Q: How does a binder grip a helical surface where leucine, isoleucine and phenylalanine lie among many acidic side chains? It has to cover greasy patches without stranding charges away from water. The target here is a DUF1904 domain-containing protein, and the starting design is a 70-residue minibinder.

Target: MPHIRVRGLPLDELESIADILIESLSEITDTPNSHFTLEYQAVTYLVAGGASPSYPFFEILWFDRGDQVKAKVALFIEDLVRSLVDSGQDIAVLFHDLNGNDYYENGEHF

Starting design: NAELSRESFDRQSANFIELVKRYPDVQAKFQGLSEAELVEVFRQYVERQFRRARESGLSEEARAEARRQQ

Structure prediction before any mutation:
């Protein structure tokens, strides 16, 4: 059910931490490992006059578990990813709180 | 064929060790392991994921396209 989208991080770096990420978020959110999806998004960041350097950007589409869980997830992701990027580079984590009526799977909503 | 460089592996494994220490309730199953054992855990995670990527049919062309987008 938690869907994780990642951009601005090289694919091989994301692959190297994928199991740690999913297993740790499973523990933090009290959610079975098998409910997670993790996807890599290849993107080019743009600014006026050209492309800009990318930075890791995590989107988490989930059913809300409260602000304490969000903070723990965001801080854990920061700590997991910081060694993969330059010290001054941003690392972003954005949450999309889903409404169960808007999420259909196999013809039924949550 | 996709592998971490020695430098990247060393940096990431050191980070994993610090994560285990900093998040004892999240990483409960790893408490009590030596640093050498934690490096081996990290190596197994990396190897398993890269093996899965090769077996899933992710083509070298798809991986090369992803790298060009960065």
């Amino acid at each position: 059910m938690p869907h994780i989208r990642v951009r601005g991080l090289p694919l091989d770096e994301l692959e190297s931490i994928a199991d740690i990420l999913i297993e740790s978020l499973s523990e933090i959110t009290d959610t079975p490992n098998s409910h997670f999806t993790l996807e890599y998004q290849a993107v080019t960041y743009l600014v006026a006059g050209g492309a800009s350097p990318s930075y890791p950007f995590f989107e988490i589409l989930w059913f809300d578990r409260g602000d304490q869980v969000k903070a723990k997830v965001a801080l854990f992701i920061e700590d997991l990813v910081r060694s993969l990027v330059d010290s001054g580079q941003d690392i972003a984590v954005l949450f999309h709180d889903l409404n169960g009526n808007d999420y259909y799977e196999n013809g039924e909503h949550f | 064929n996709a592998e971490l460089s020695r430098e990247s592996f060393d940096r990431q494994s050191a980070n994993f060790i610090e994560l285990v220490k900093r998040y004892p309730d999240v990483q409960a199953k790893f408490q009590g392991l030596s640093e050498a054992e934690l490096v081996e855990v990290f190596r197994q995670y990396v190897e398993r994921q890269f093996r899965r990527a090769r077996e899933s049919g992710l083509s070298e062309e798809a991986r090369a396209e992803a790298r060009r987008q960065q």

A: All structures and outcomes here are computed, and none is measured. Each round makes replacements in the best binder so far, called the parent.

Q: The first round puts arginine in place of Gln12 and glycine in place of Gln49. Gln12 hydrogen-bonds to target Ser16 and touches Leu84; Gln49 rests against target Glu15 and Ala18. Is that a gain or a loss for binding?

A: A predicted gain, and both replacements carry forward. The binder shifts, and Arg12 forms salt bridges with target Glu13 and Asp86 and a hydrogen bond to the Leu84 backbone. Gly49 only grazes target Glu15. A long, positive side chain plausibly suits this acidic neighborhood, though neither replacement is tested alone.

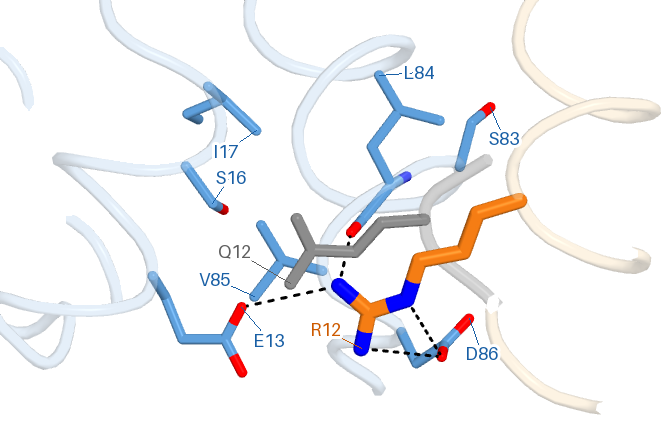
Arginine in place of Gln12, old side chain gray and new orange, with target residues including Glu13, Leu84 and Asp86 in blue. These views use one predicted model apiece and draw its polar contacts as dashes; the description keeps to bonds found in a majority of the models.

Q: Phenylalanine in place of Asn15, which hydrogen-bonds to the backbone of target Ser83, and valine in place of Glu18, which has no lasting contact: keep or toss?

A: Toss; predicted binding is far worse. No reliable bound arrangement emerges. Phenylalanine's side chain cannot make that hydrogen bond, which may contribute.

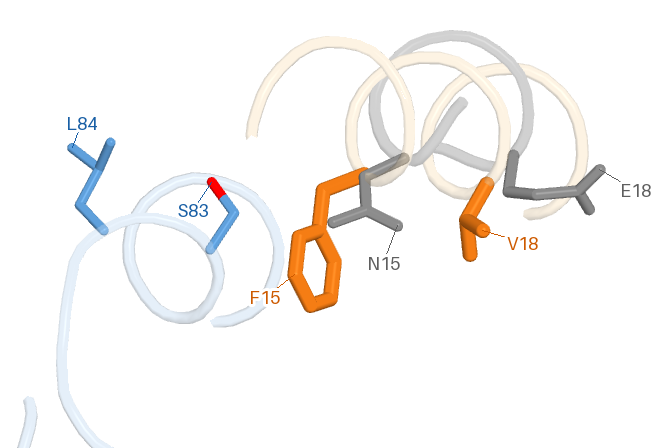
Phenylalanine in place of Asn15 and valine in place of Glu18, with target Ser83 and Leu84.

Q: Could tyrosine in place of Asp25 and isoleucine in place of Tyr45 weaken the interaction? Asp25 pairs with target Lys72, while Tyr45 covers target Asp19 and Ile20 and hydrogen-bonds to Glu23.

A: Yes, it is expected to weaken greatly. The binder's placement becomes uncertain, perhaps because both a charge pair and a hydrogen-bonding ring are removed.

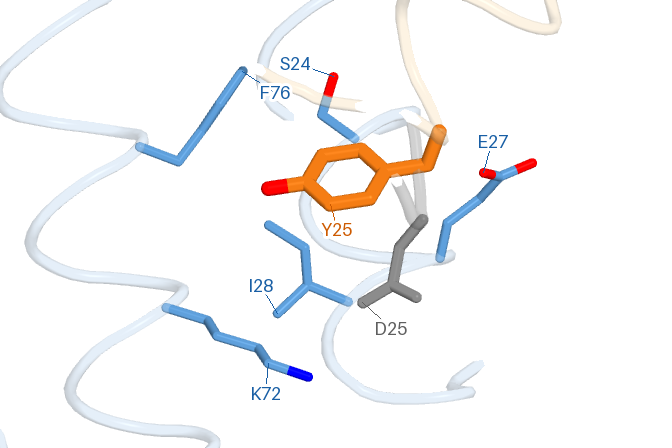
Tyrosine in place of Asp25, with target Glu27, Ile28 and Lys72.

Q: How does affinity change with isoleucine in place of Phe16, which touches target Ile20, and arginine in place of Asp25, the partner of target Lys72?

A: Predicted affinity falls sharply, leaving no dependable contacts to inspect. Arginine could repel that lysine, but the lost aromatic ring may also matter.

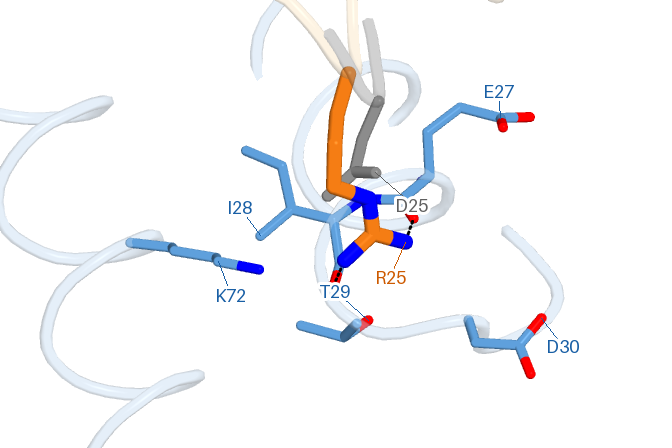
Arginine in place of Asp25, with target Glu27, Asp30 and Lys72.

Q: Take leucine in place of Arg11, lysine in place of Arg22, threonine in place of Val26 and alanine in place of Lys29. The arginines pair with target Asp86 and Asp79 respectively. Val26 touches target Ser24 and Ile28, and Lys29 touches target Glu23 and Glu27. Gain or loss?

A: A large predicted loss, with no settled docking. Removing positive charge beside an acidic surface may hurt, as may making a greasy contact more polar.

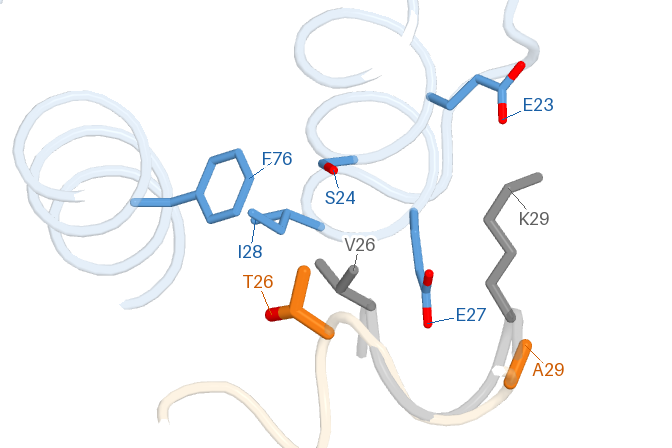
Threonine in place of Val26 and alanine in place of Lys29, with target Glu23, Ser24 and Ile28.

Q: Next come lysine in place of Arg12, phenylalanine in place of Leu19, glutamine in place of Tyr23 and methionine in place of Phe42. Arg12 bridges target Glu13 and Asp86, Leu19 and Tyr23 meet target Phe76 and Asp79, and Phe42 covers target Ile20 and Leu84. Keep or toss?

A: Toss; computed binding worsens greatly and the complex is poorly defined. Reshaping so much of the contact surface probably spoils the fit.

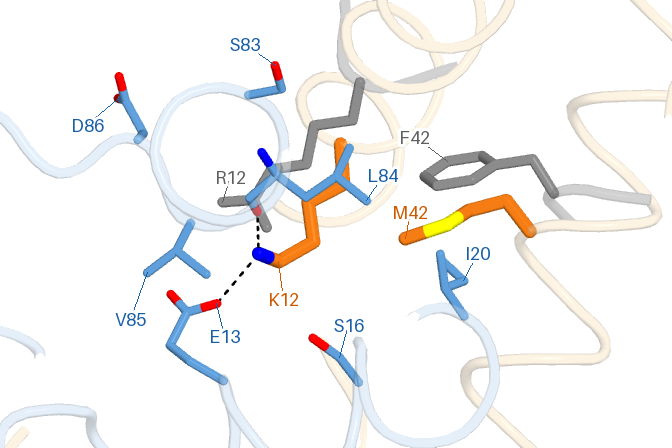
Lysine in place of Arg12 and methionine in place of Phe42, with target Glu13, Ile20 and Leu84.

Q: Consider tyrosine in place of Phe16, asparagine in place of Asp25, valine in place of Arg48 and methionine in place of Arg63. Phe16 touches target Ile20, Asp25 pairs with target Lys72, Arg48 bridges target Asp19 and Glu23, and Arg63 has no stable partner. Could these weaken binding?

A: Yes, severely, according to the prediction. No trustworthy arrangement appears, so blaming the lost salt bridges is only an inference.

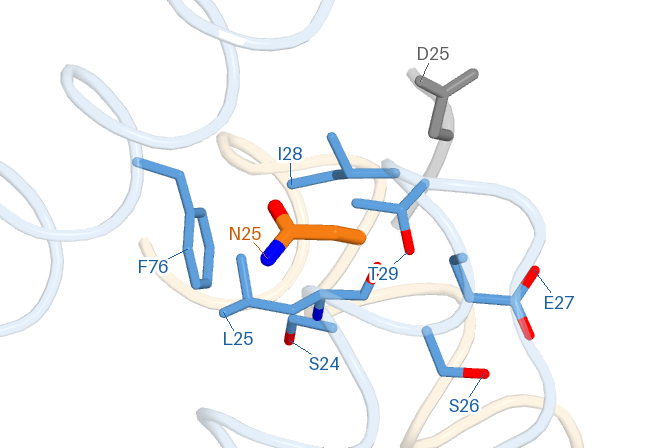
Asparagine in place of Asp25, overlaid on the parent's pose, with target Glu27, Ile28 and Phe76.

Q: What happens to affinity with histidine in place of Arg22, which pairs with target Asp79, and methionine in place of Lys29, which lies against target Glu23 and Glu27?

A: It is predicted to stay about the same, and the parent is retained. His22 loses steady contact, Met29 preserves the lysine's packing, and binder Phe50 reaches target Ser16. The Arg22 salt bridge seems dispensable in this setting.

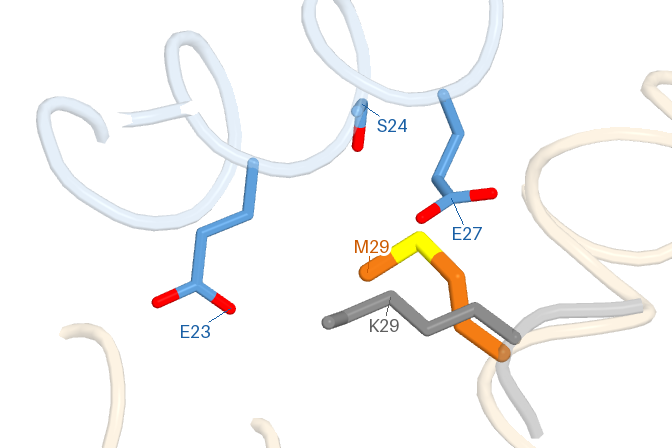
Methionine in place of Lys29, with target Glu23, Ser24 and Glu27.

Q: Now take methionine in place of Arg12, serine in place of Asn15, asparagine in place of Arg22 and tyrosine in place of Arg52. Asn15 bonds to target Ser83, and the arginines between them pair with target Glu13, Asp86, Asp79 and Asp19. Gain or loss?

A: A heavy computed loss, without a clear binding position. Stripping these arginines probably reduces attraction to the acidic site.

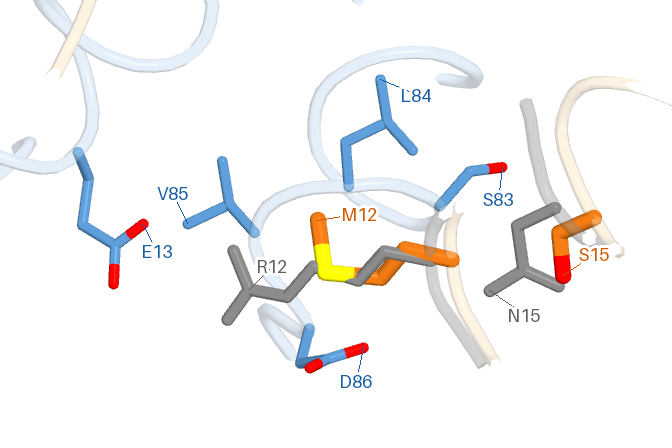
Methionine in place of Arg12 and serine in place of Asn15, overlaid on the parent's pose, with target Glu13, Ser83 and Asp86.

Q: Lysine in place of Arg22 and phenylalanine in place of Asp25, where the old residues pair with target Asp79 and Lys72 respectively: keep or toss?

A: Toss; modelled binding is much worse. Lys22 keeps its salt bridge, but Phe25 scarcely reaches target Lys72, and binder Tyr23 loses a hydrogen bond to the backbone of target Phe76. That points toward the missing aspartate without isolating it.

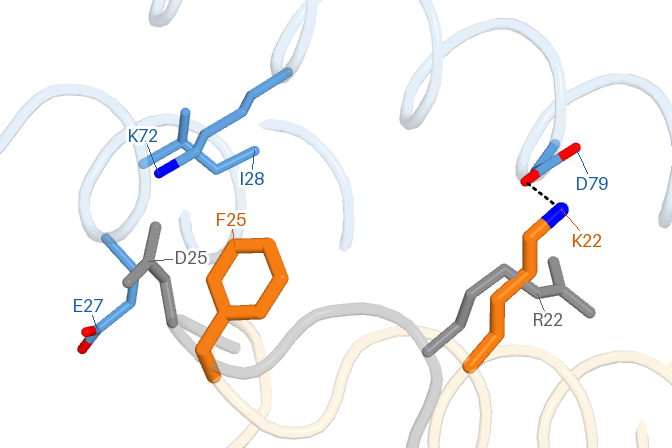
Phenylalanine in place of Asp25 and lysine in place of Arg22, with target Lys72 and Asp79.

Q: Could alanine in place of Asp10, phenylalanine in place of Arg12, tyrosine in place of Phe42 and arginine in place of Phe50 weaken binding? Arg12 bridges target Glu13 and Asp86, Phe42 covers target Ile20 and Leu84, and the others lack steady contacts.

A: Yes, it is expected to weaken drastically, and the docking is unresolved. Lost charge pairs and a hydroxyl pushed against a greasy patch are both possible causes.

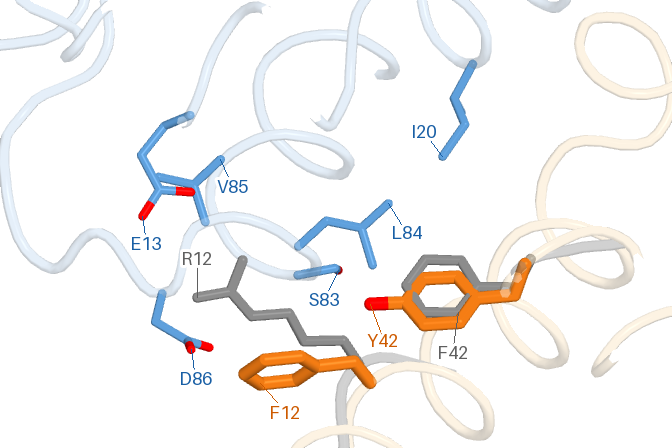
Phenylalanine in place of Arg12 and tyrosine in place of Phe42, overlaid on the parent's pose, with target Glu13, Ile20 and Leu84.

Q: How does affinity respond to leucine in place of Glu3, arginine in place of Ser8, histidine in place of Asn15 and asparagine in place of Phe30? Only Asn15 has a steady contact, with target Ser83.

A: Predicted affinity rises, making this the parent. The binder shifts, Arg8 pairs with target Glu13, and His15 hydrogen-bonds to target Asp79 and Ser83 while touching Leu80. Leu3 and Asn30 make no lasting contact, and binder Arg11 and Arg12 lose bridges to target Asp86 and Glu13 respectively. The added positive charge and a ring that both packs and hydrogen-bonds may each help.

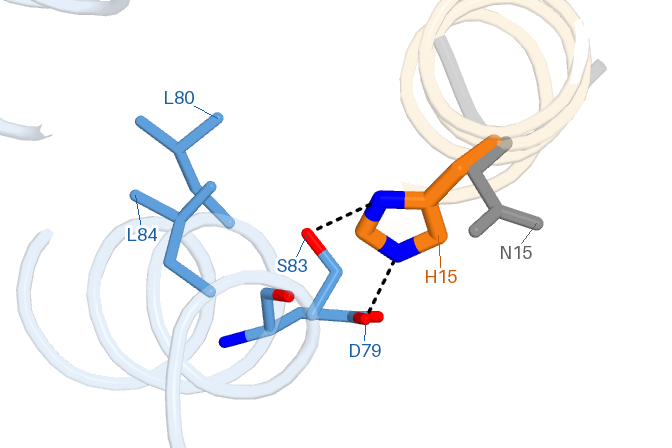
Histidine in place of Asn15, with target Asp79, Leu80 and Ser83.

Q: Consider lysine in place of Arg12, arginine in place of Leu19, glutamate in place of Tyr45 and proline in place of Arg52. Arg12 now bonds to target Ser16, Leu19 touches target Phe76 and Leu80, and Tyr45 and Arg52 both meet target Asp19. Gain or loss?

A: A steep predicted loss, with no credible placement. Charge on a greasy patch, glutamate facing acids and proline within a helix could all contribute.

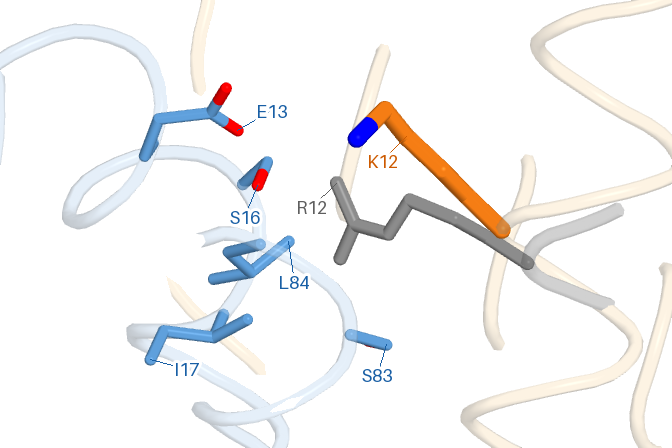
Lysine in place of Arg12, overlaid on the parent's pose, with target Glu13, Ser16 and Leu84.

Q: Phenylalanine in place of Tyr23, which hydrogen-bonds to target Asp79 and the Leu75 backbone, and tyrosine in place of Lys29, now paired with target Glu23: keep or toss?

A: Toss; predicted binding worsens. Phe23 keeps the packing but loses the hydrogen bonds, and Tyr29 merely brushes target Glu27. Packing alone apparently cannot make up for these polar contacts.

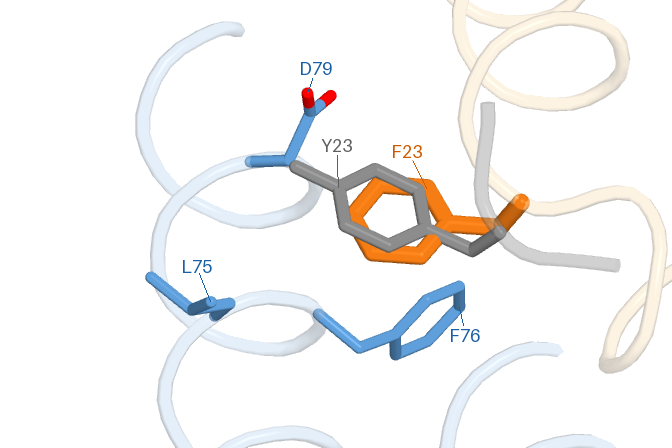
Phenylalanine in place of Tyr23, with target Leu75, Phe76 and Asp79.

Q: Could phenylalanine in place of Gln27, which hydrogen-bonds to target Ser24, and serine in place of Ala66, which touches target Leu11, weaken the interaction?

A: Unlikely; it is predicted to strengthen, and both carry forward. Phe27 settles against target Phe76, while Ser66 has no steady partner. Binder Arg12 regains its bridge to target Glu13, although His15 loses a hydrogen bond and Leu19 and Tyr23 lose some packing. Contact between the aromatic rings may outweigh those losses.

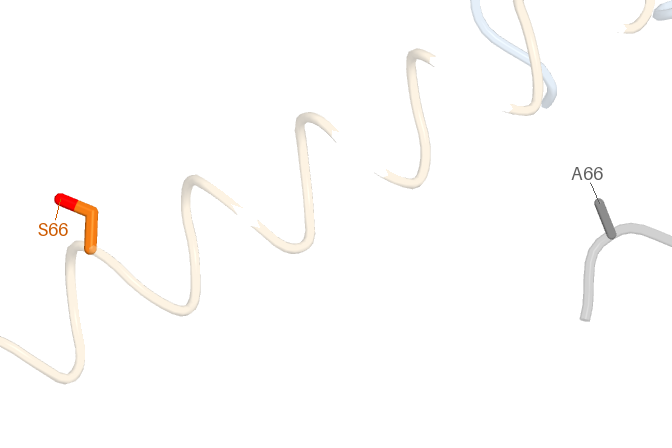
Serine in place of Ala66, with the old binder overlaid on the new pose and no target residue close enough to draw.

Q: How does affinity change with histidine in place of Arg11, which only grazes target Ser83, and isoleucine in place of Phe27, which rests on target Phe76?

A: Computed affinity drops greatly. His11 has no lasting contact, and Ile27 leaves target Phe76 and just skims Ile20. Greasiness alone seems insufficient at binder position 27, though the histidine may share the blame.

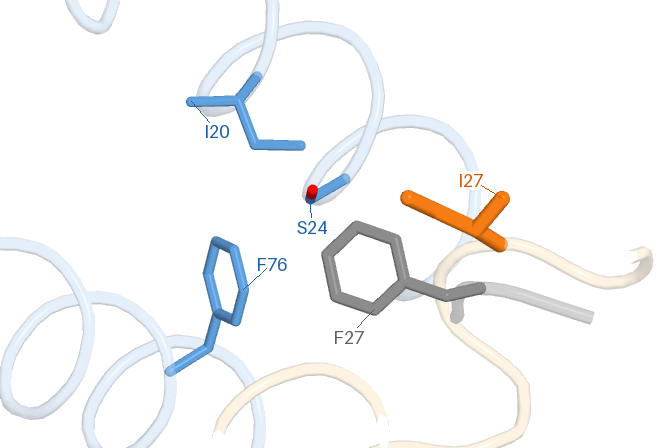
Isoleucine in place of Phe27, with target Ile20, Ser24 and Phe76.

Q: Which design comes out best overall?

A: The parent that gained Phe27 and Ser66, which also carries Leu3, Arg8, Arg12, His15, Asn30 and Gly49. It is predicted to bind far better than the start, with a confidently modelled interface.

Final design: NALLSRERFDRRSAHFIELVKRYPDVFAKNQGLSEAELVEVFRQYVERGFRRARESGLSEEARAESRRQQ

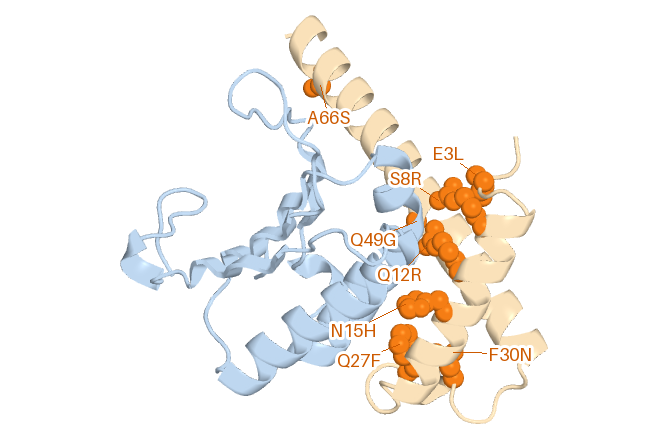
The final complex, target pale blue and binder pale orange, with side chains that differ from the start as orange spheres.

Q: What does this target want from a binder?

A: The predictions favor hydrophobic packing surrounded by matched charges. Binder Leu19, Val26, Phe27 and Phe42 cover target Leu80, Ile28, Phe76 and Ile20 respectively, with Tyr45 also lying over Ile20. Arginines at binder positions 8 and 12 meet target Glu13, and those at 48 and 52 meet target Asp19. Hydrogen-bonding rings, His15 and Tyr23, suit target Asp79, while binder Asp25 answers target Lys72.

They disfavor removing several arginines, putting charge on greasy patches or giving up the contacting aromatic rings. Every variant that replaces binder Asp25 or Arg12 fares far worse, whereas Arg22 looks more tolerant. Because replacements always come in groups, each of these preferences remains an inference.